Nanobody substitutions at an L-rhamnose mutarotase interface

The target is L-rhamnose mutarotase from Actinomycetes: MVQRYGMLIRLRPERREEYLRLHAAVWPAVERTLREANIRNFSIFLHDDLLFGYYEYVGEDHDADQARIAADPETQRWWKLTDPCQESLSPREGGAWWTPMEEVWHLAPESLVDEEAP

The starting binder is a nanobody, numbered sequentially: EVQLLESGGGEVQPGGSLRLSCAASGFTGPFLFMSWYRQAPGKQREWVSTIRSTGRPNYAESVKGRFTISRDNAKNTLYLQMSSLRAEDTAVYYCATSFSWTSYNDSSGYKYWGQGTLVTVKP

Backbone model:
Amino acid sequence: MVQRYGMLIRLRPERREEYLRLHAAVWPAVERTLREANIRNFSIFLHDDLLFGYYEYVGEDHDADQARIAADPETQRWWKLTDPCQESLSPREGGAWWTPMEEVWHLAPESLVDEEAP
Amino acid sequence: EVQLLESGGGEVQPGGSLRLSCAASGFTGPFLFMSWYRQAPGKQREWVSTIRSTGRPNYAESVKGRFTISRDNAKNTLYLQMSSLRAEDTAVYYCATSFSWTSYNDSSGYKYWGQGTLVTVKP
């Protein structure tokens, strides 16, 4: 089953150029770790100083896969570069650096089923 | 099973110091976030401080400059060094952890919680 995640964070204005430069060439090891953690269709959108992240998760244990991402040394080095560019929208959310979003609607992909299959 | 156990609470005079510890067991690999929360009698649980697996800390405004959060990834242990304690810091302090950077189900986003340790600052 595919699970969808939407999330927000603020991009510090003085670090905008660095953030964009980093994401123009995300390290292959970071991308590989995300794919191996069952992350698909991961996009980050920017409007003003707001970053909107979206990804789909196709794994069986999201917590375990998040732990796998965190355990990757290249991902930790990558985060040390991106963390200073970002700022949480709300300290009340325990310092989680991305603010989770509630999904309020989803249009499922049209499923095509042969006449023989119900 | 993940278990979190806080320790280090006690009674102190205003201006005093305490160091809290939270030992985590039953888990392999690093938590993305480890946090301290506190709950005073008759109040809602409030966030105190968080430290990411990268080592980057964040603090609630009410404790900034007085509390220092740290973690030892090798021992799976979280610490909170509290100084310049005030009567309003009196609370049960809870350790919390999360594996997800996309927590969306509650204001804290934490899945695992300890039982708490009581800190009392005498008026």
């Amino acid at each position: 089953m595919v699970q969808r995640y939407g999330m927000l964070i603020r991009l510090r204005p003085e670090r905008r150029e660095e953030y964009l430069r980093l994401h123009a060439a995300v390290w292959p090891a970071v991308e590989r770790t995300l794919r191996e953690a069952n992350i698909r269709n991961f996009s980050i959108f920017l409007h003003d100083d707001l970053l909107f992240g979206y990804y789909e998760y196709v794994g069986e244990d999201h917590d375990a896969d998040q732990a796998r991402i965190a355990a990757d040394p290249e991902t930790q080095r990558w985060w040390k570069l991106t963390d200073p560019c970002q700022e949480s929208l709300s300290p009340r959310e325990g310092g989680a650096w991305w603010t989770p979003m509630e999904e309020v609607w989803h249009l499922a992909p049209e499923s095509l089923v042969d006449e023989e299959a119900p | 099973e993940v278990q979190l156990l806080e320790s280090g609470g006690g009674e102190v005079q205003p201006g005093g110091s305490l160091r809290l510890s939270c030992a985590a067991s039953g888990f392999t690999g690093p938590f993305l976030f480890m946090s301290w929360y506190r709950q005073a009698p008759g109040k809602q649980r409030e966030w105190v401080s968080t430290i990411r697996s990268t080592g980057r800390p964040n603090y609630a405004e009410s404790v900034k400059g007085r509390f220092t959060i740290s973690r030892d990834n090798a021992k799976n242990t979280l610490y909170l060094q509290m100084s310049s304690l005030r009567a309003e810091d009196t609370a049960v302090y809870y350790c919390a952890t999360s594996f997800s950077w996309t927590s969306y189900n509650d204001s804290s986003g934490y899945k695992y919680w300890g039982q708490g340790t009581l800190v009392t600052v005498k008026p």

All structures and binding outcomes here are computational estimates, and none has been measured.

1. Binder S35 makes no steady target contact, while K111 in CDR3 forms a salt bridge with target D63. Is S35->N + K111->D tolerated without loss of affinity? Prediction: No, affinity is lost, and the starting design remains the incumbent. The variant cannot be placed reliably on the target. Putting a negative charge beside D63 is a plausible cause, though the two substitutions are not tested separately.

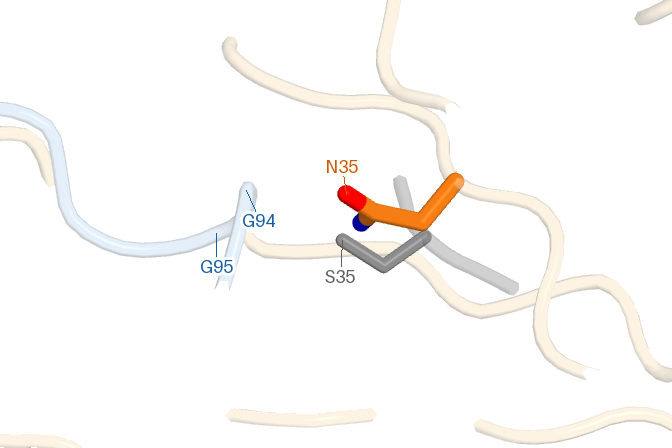
S35->N with target G94 and G95, showing the old side chain in gray, the new one in orange and target residues in blue. These views use one predicted model apiece and draw its polar contacts as dashes; the text counts only contacts that most of the models share.

2. In CDR1, binder P30 rests on target A71, and L32 on target A70 and W79. In CDR2, R56 hydrogen-bonds to the backbone of target D83 but sits near target R12. Will the target be bound less tightly after P30->T + L32->A + R56->T? Prediction: No, more tightly, and all three carry forward. Binder T30 lies against A70 and A71 and forms a backbone hydrogen bond with target A67, while binder Y112 gains a hydrogen bond to target D63. Binder A32 and T56 make only faint contact, and S53 loses its hydrogen bond to target Q76. The new bonds and relief from arginine repulsion may both help.

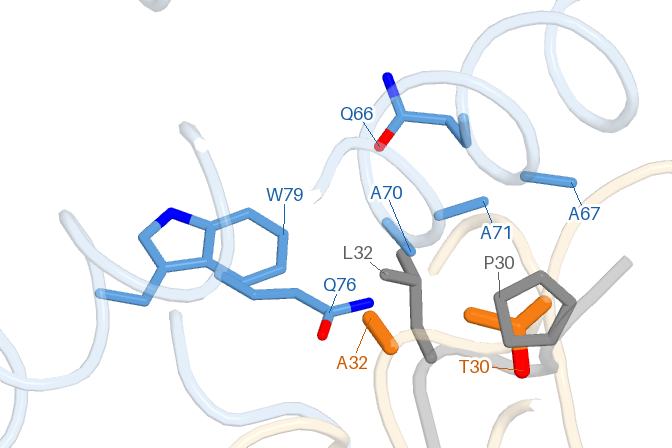
P30->T + L32->A with target A67, A70, A71 and W79.

3. Binder N58 in CDR2 hydrogen-bonds to the backbone of target P91. What does N58->F do to affinity? Prediction: It reduces it. F58 leans on target W97 instead, and binder W101 gains a hydrogen bond to target Y55. A phenyl ring cannot replace the amide's bond to the target loop, and the new contacts apparently fail to compensate.

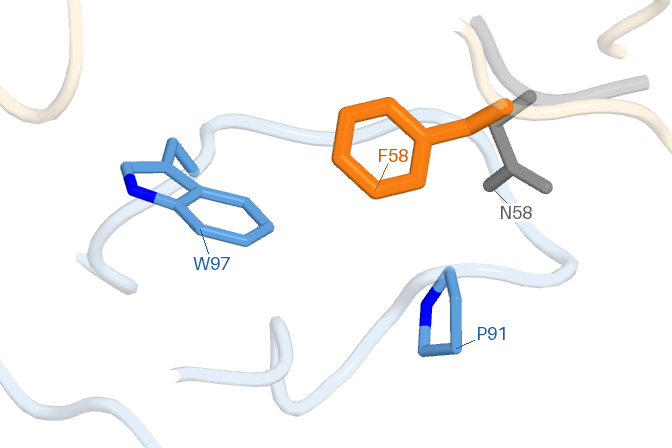
N58->F with target P91 and W97.

4. Binder T54 touches target W79 and K80 and hydrogen-bonds to D83, while binder Y104 rests on target P100. Is T54->F + Y104->I tolerated without loss of affinity? Prediction: No, much affinity is lost. F54 spreads across target Q76, W79, K80 and D83 without the hydrogen bond, I104 only grazes P100, and binder T30 loses its backbone bond. Removing the threonine hydroxyl or the tyrosine ring could be responsible.

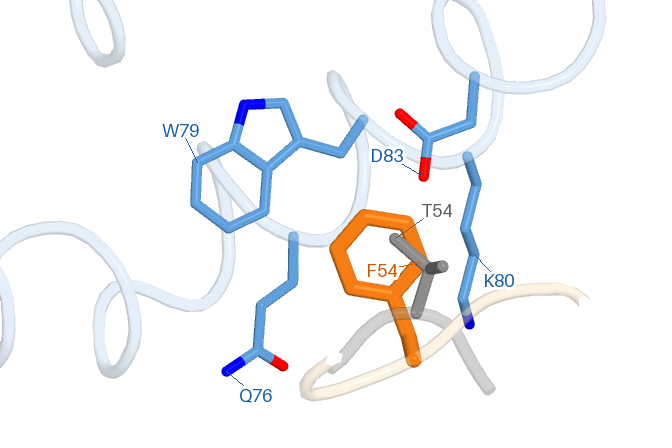
T54->F with target Q76, W79, K80 and D83.

5. Binder F33 sits against target G95 and A96, binder F99 against target D63 and A67, and binder S100 just reaches target H62. Will the target be bound less tightly after F33->M + F99->E + S100->G? Prediction: Yes, less tightly. M33 and G100 make only glancing contacts, and E99 brings a negative charge close to D63. Repulsion and lost aromatic packing are likely contributors, but their shares cannot be separated.

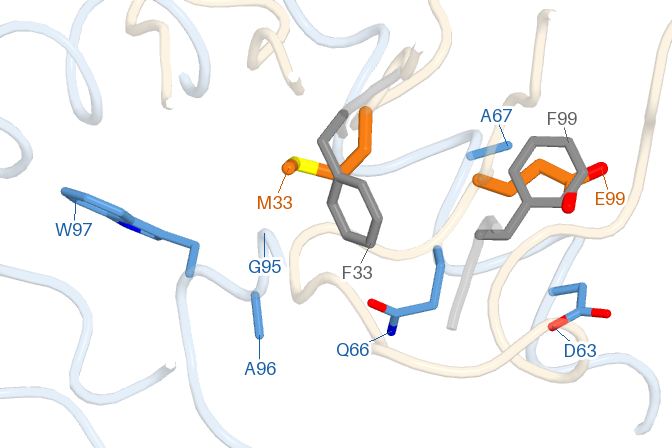
F33->M + F99->E with target D63, A67, G95 and A96.

6. Binder S53 in CDR2 brushes target A70 and W79. What does S53->G do to affinity? Prediction: It reduces it sharply. No dependable arrangement of the complex emerges. Serine's light contacts do not explain so large a change, although glycine's extra backbone freedom might unsettle the loop that faces target D83.

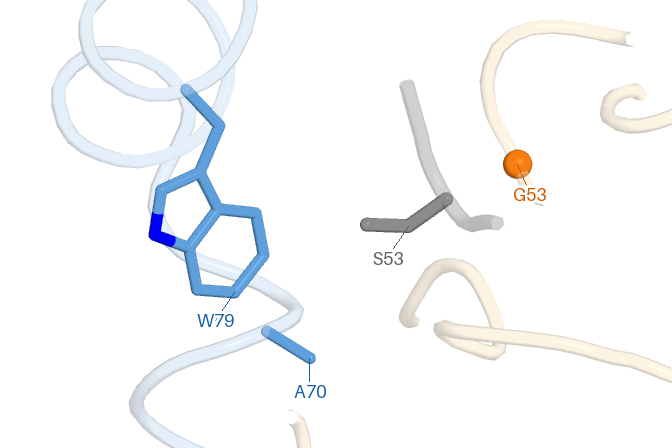
S53->G with target A70 and W79.

7. The incumbent still has S53 at the edge of target A70 and W79. Is S53->D tolerated without loss of affinity? Prediction: No, the loss is large. The binding geometry is again uncertain. A carboxylate is costly to strip of water, so it probably suits these nonpolar neighbors poorly.

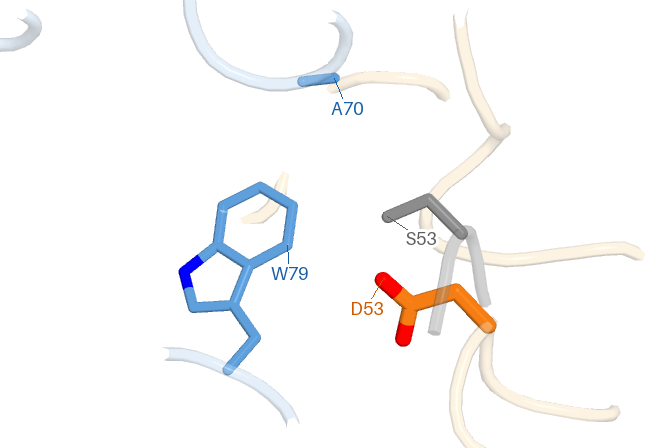
S53->D with target A70 and W79.

8. Binder G29 in CDR1 lightly touches target A67 and A71. Will the target be bound less tightly after G29->M? Prediction: Yes, far less tightly. The binder shifts, M29 finds no steady partner, and neighboring T30 loses its contacts with target A67, A70 and A71. Glycine may permit a loop shape or close approach that a larger residue prevents.

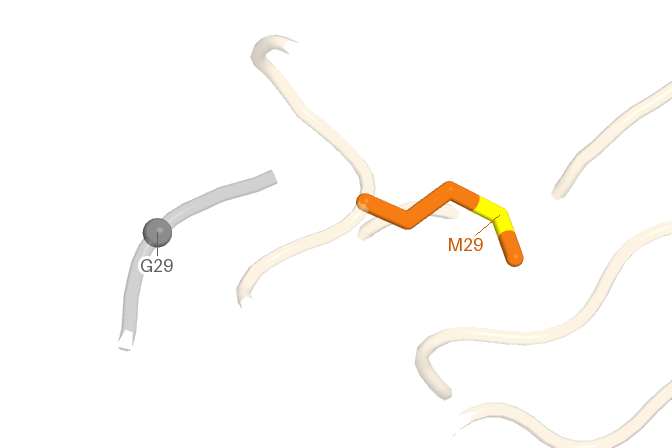
G29->M, with no target residue near enough to be drawn.

9. Binder G29 remains beside target A67 and A71, making only slight contact. What does G29->I do to affinity? Prediction: It reduces it greatly. The model offers no trustworthy placement from which to read contacts. With flexible methionine and branched isoleucine both faring badly, this position seems to need glycine's small size or backbone freedom.

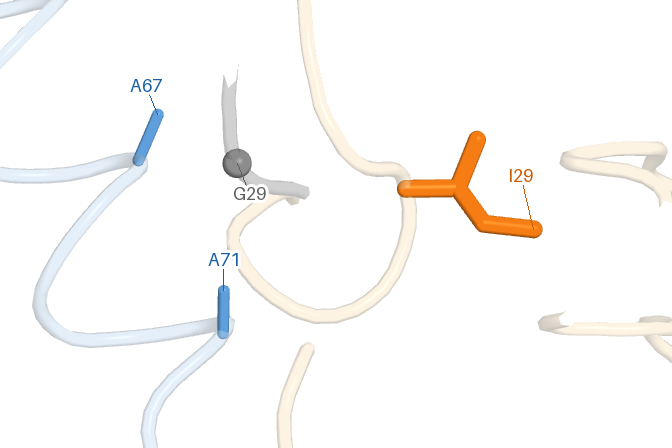
G29->I with target A67 and A71.

10. Binder P57 in CDR2 has no steady target contact, while Y110 in CDR3 touches target G95 and hydrogen-bonds to its backbone. Is P57->A + Y110->L tolerated without loss of affinity? Prediction: Yes, and affinity even improves greatly, making this variant the incumbent. Neither new residue holds a steady contact, but the binder shifts. Its A32 now meets target W79, T54 presses against target D83, and T56 hydrogen-bonds to D83, while T30 loses its helix contacts. The benefit looks indirect, perhaps from better seating of CDR2, and cannot be assigned to either substitution.

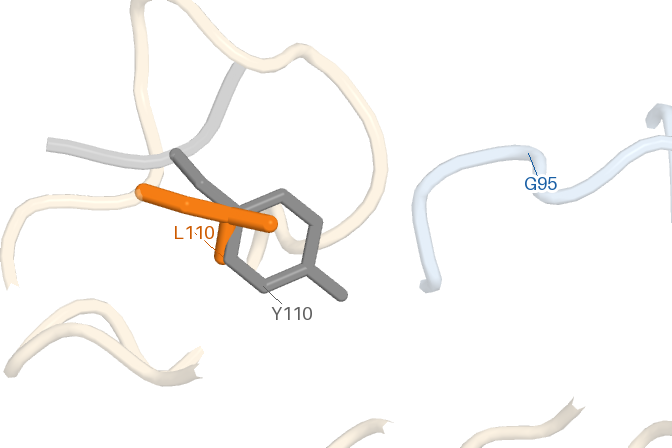
Y110->L with target G95.

11. Binder S53 now skims target Q76 and W79. Will the target be bound less tightly after S53->V? Prediction: No, more tightly, and V53 joins the incumbent. Valine nestles against both residues, and binder T30 recovers its contacts with target A67, A70 and A71. Binder W101 loses touch with target I69, as does binder N105 with target G94 and G95. A compact nonpolar side chain probably fills space that serine leaves open, without glycine's flexibility or aspartate's charge.

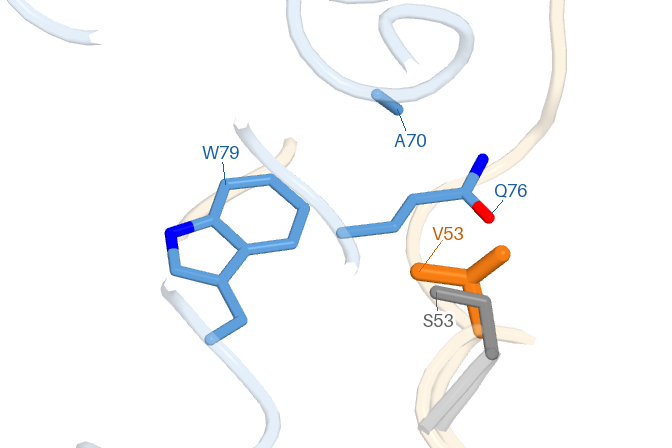
S53->V with target A70, Q76 and W79.

12. Binder V53 lies against target Q76 and W79. What does V53->W do to affinity? Prediction: It reduces it steeply. W53 reaches the same two residues, but binder T30 loses its helix contacts. Tryptophan may simply be too bulky, propping the binder away from a surface that accommodates valine.

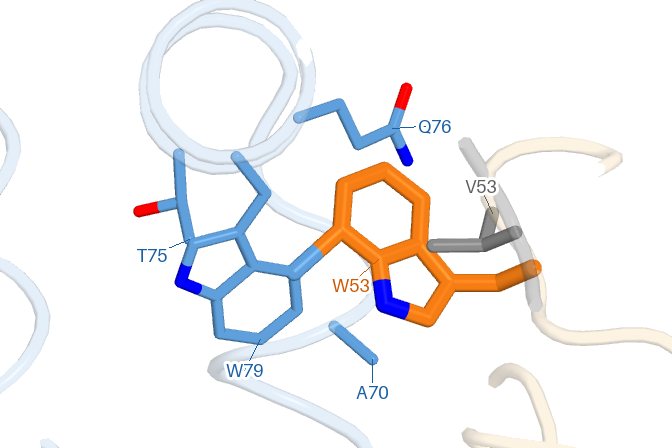
V53->W with target A70, T75, Q76 and W79.

13. Binder G29 grazes target A67 and A71, while R52 in CDR2 forms a salt bridge with target D83 and lies against target W97. Is G29->M + R52->V tolerated without loss of affinity? Prediction: No, affinity falls a long way. No reliable complex is found. Valine cannot keep the salt bridge, but G29->M is already very damaging alone in an earlier incumbent, so this variant says little about R52 itself.

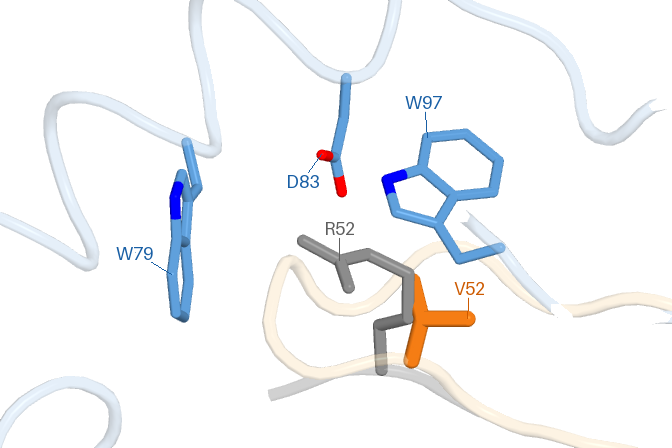
R52->V with target W79, D83 and W97.

14. Binder R52 engages target D83 and W97, binder V53 meets target Q76 and W79, and binder F99 covers target D63 and A67. Will the target be bound less tightly after R52->S + V53->M + F99->M? Prediction: Yes, much less tightly. The binder's position is too uncertain to assign contacts. Losing the salt bridge is a reasonable suspect, though the flexible methionines may also fit less well than valine and phenylalanine.

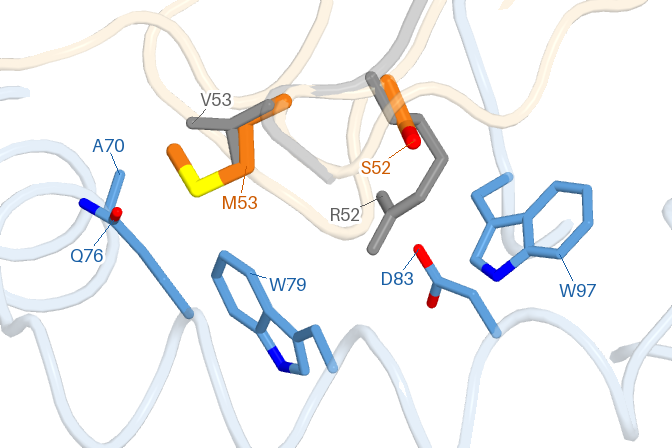
R52->S + V53->M with target Q76, W79, D83 and W97.

15. Binder R52 pairs with target D83, and W101 in CDR3 nestles among target F42, Y55, Q66 and W79. What does R52->W + W101->N do to affinity? Prediction: It reduces it severely. The model settles on no convincing binding mode. The variant gives up both a charge pair and a large ring in aromatic surroundings, and either loss could be decisive.

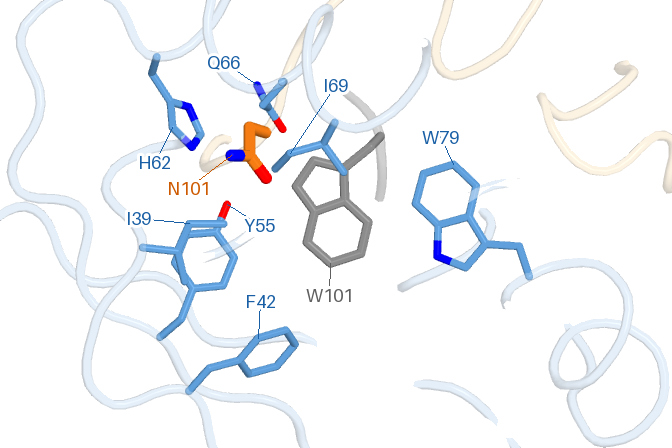
W101->N with target F42, Y55, Q66 and W79.

16. Binder T56 hydrogen-bonds to target D83, and binder S100 brushes target Q66. Binder T102 touches target M7 and W98, sharing a backbone hydrogen bond with the latter. Is T56->S + S100->G + T102->L tolerated without loss of affinity? Prediction: Yes, with affinity about unchanged, and the incumbent stays. L102 rests on target Y5, M7 and Y55 without the W98 bond, S56 and G100 make faint contact, and binder E61 loses its salt bridge to target R92. New nonpolar packing may offset the lost polar contacts.

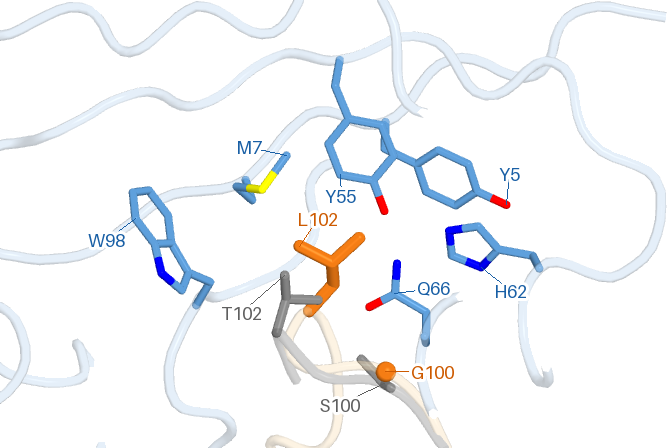
S100->G + T102->L with target Y5, M7, Y55, Q66 and W98.

The best design carries P30->T + L32->A + S53->V + R56->T + P57->A + Y110->L and is predicted to bind far better than the start, with a confidently modeled interface: EVQLLESGGGEVQPGGSLRLSCAASGFTGTFAFMSWYRQAPGKQREWVSTIRVTGTANYAESVKGRFTISRDNAKNTLYLQMSSLRAEDTAVYYCATSFSWTSYNDSSGLKYWGQGTLVTVKP

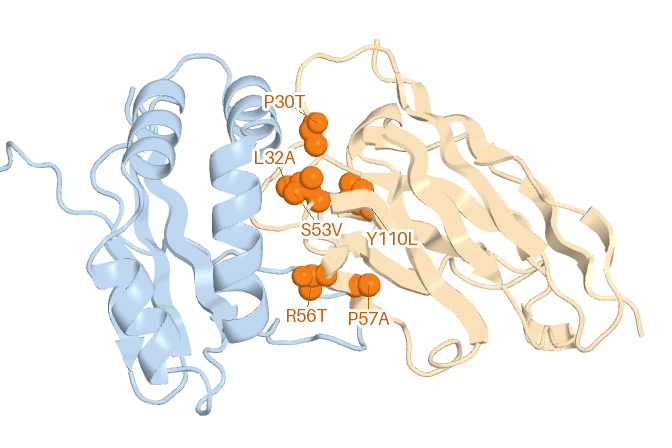
The whole final complex, with the target in pale blue, the binder in pale orange and side chains that differ from the start as orange spheres.

The predictions favor a binder that fits closely against the target's helices and complements their acidic residues. Around target D83, that means a positive side chain at binder position 52 and small hydroxyl-bearing ones at 54 and 56. At target D63, it means binder K111 for charge pairing and F99 for uncharged packing. Binder W101 supplies a large ring among target F42, Y55 and W79, while T30 and A32 lie along the helical surface. Support for these choices comes from modeled contacts and combined substitutions, so their individual worth is uncertain. The same caution applies to binder A57 and L110, which are favored as a pair despite making no steady contact.

Single substitutions give the clearest predicted preferences: glycine at binder position 29, compact nonpolar valine at 53, and hydrogen-bonding asparagine over phenylalanine at 58. The predictions argue against bulk at 29, against glycine, aspartate or tryptophan at 53 and, more tentatively, against negative charges facing target D63.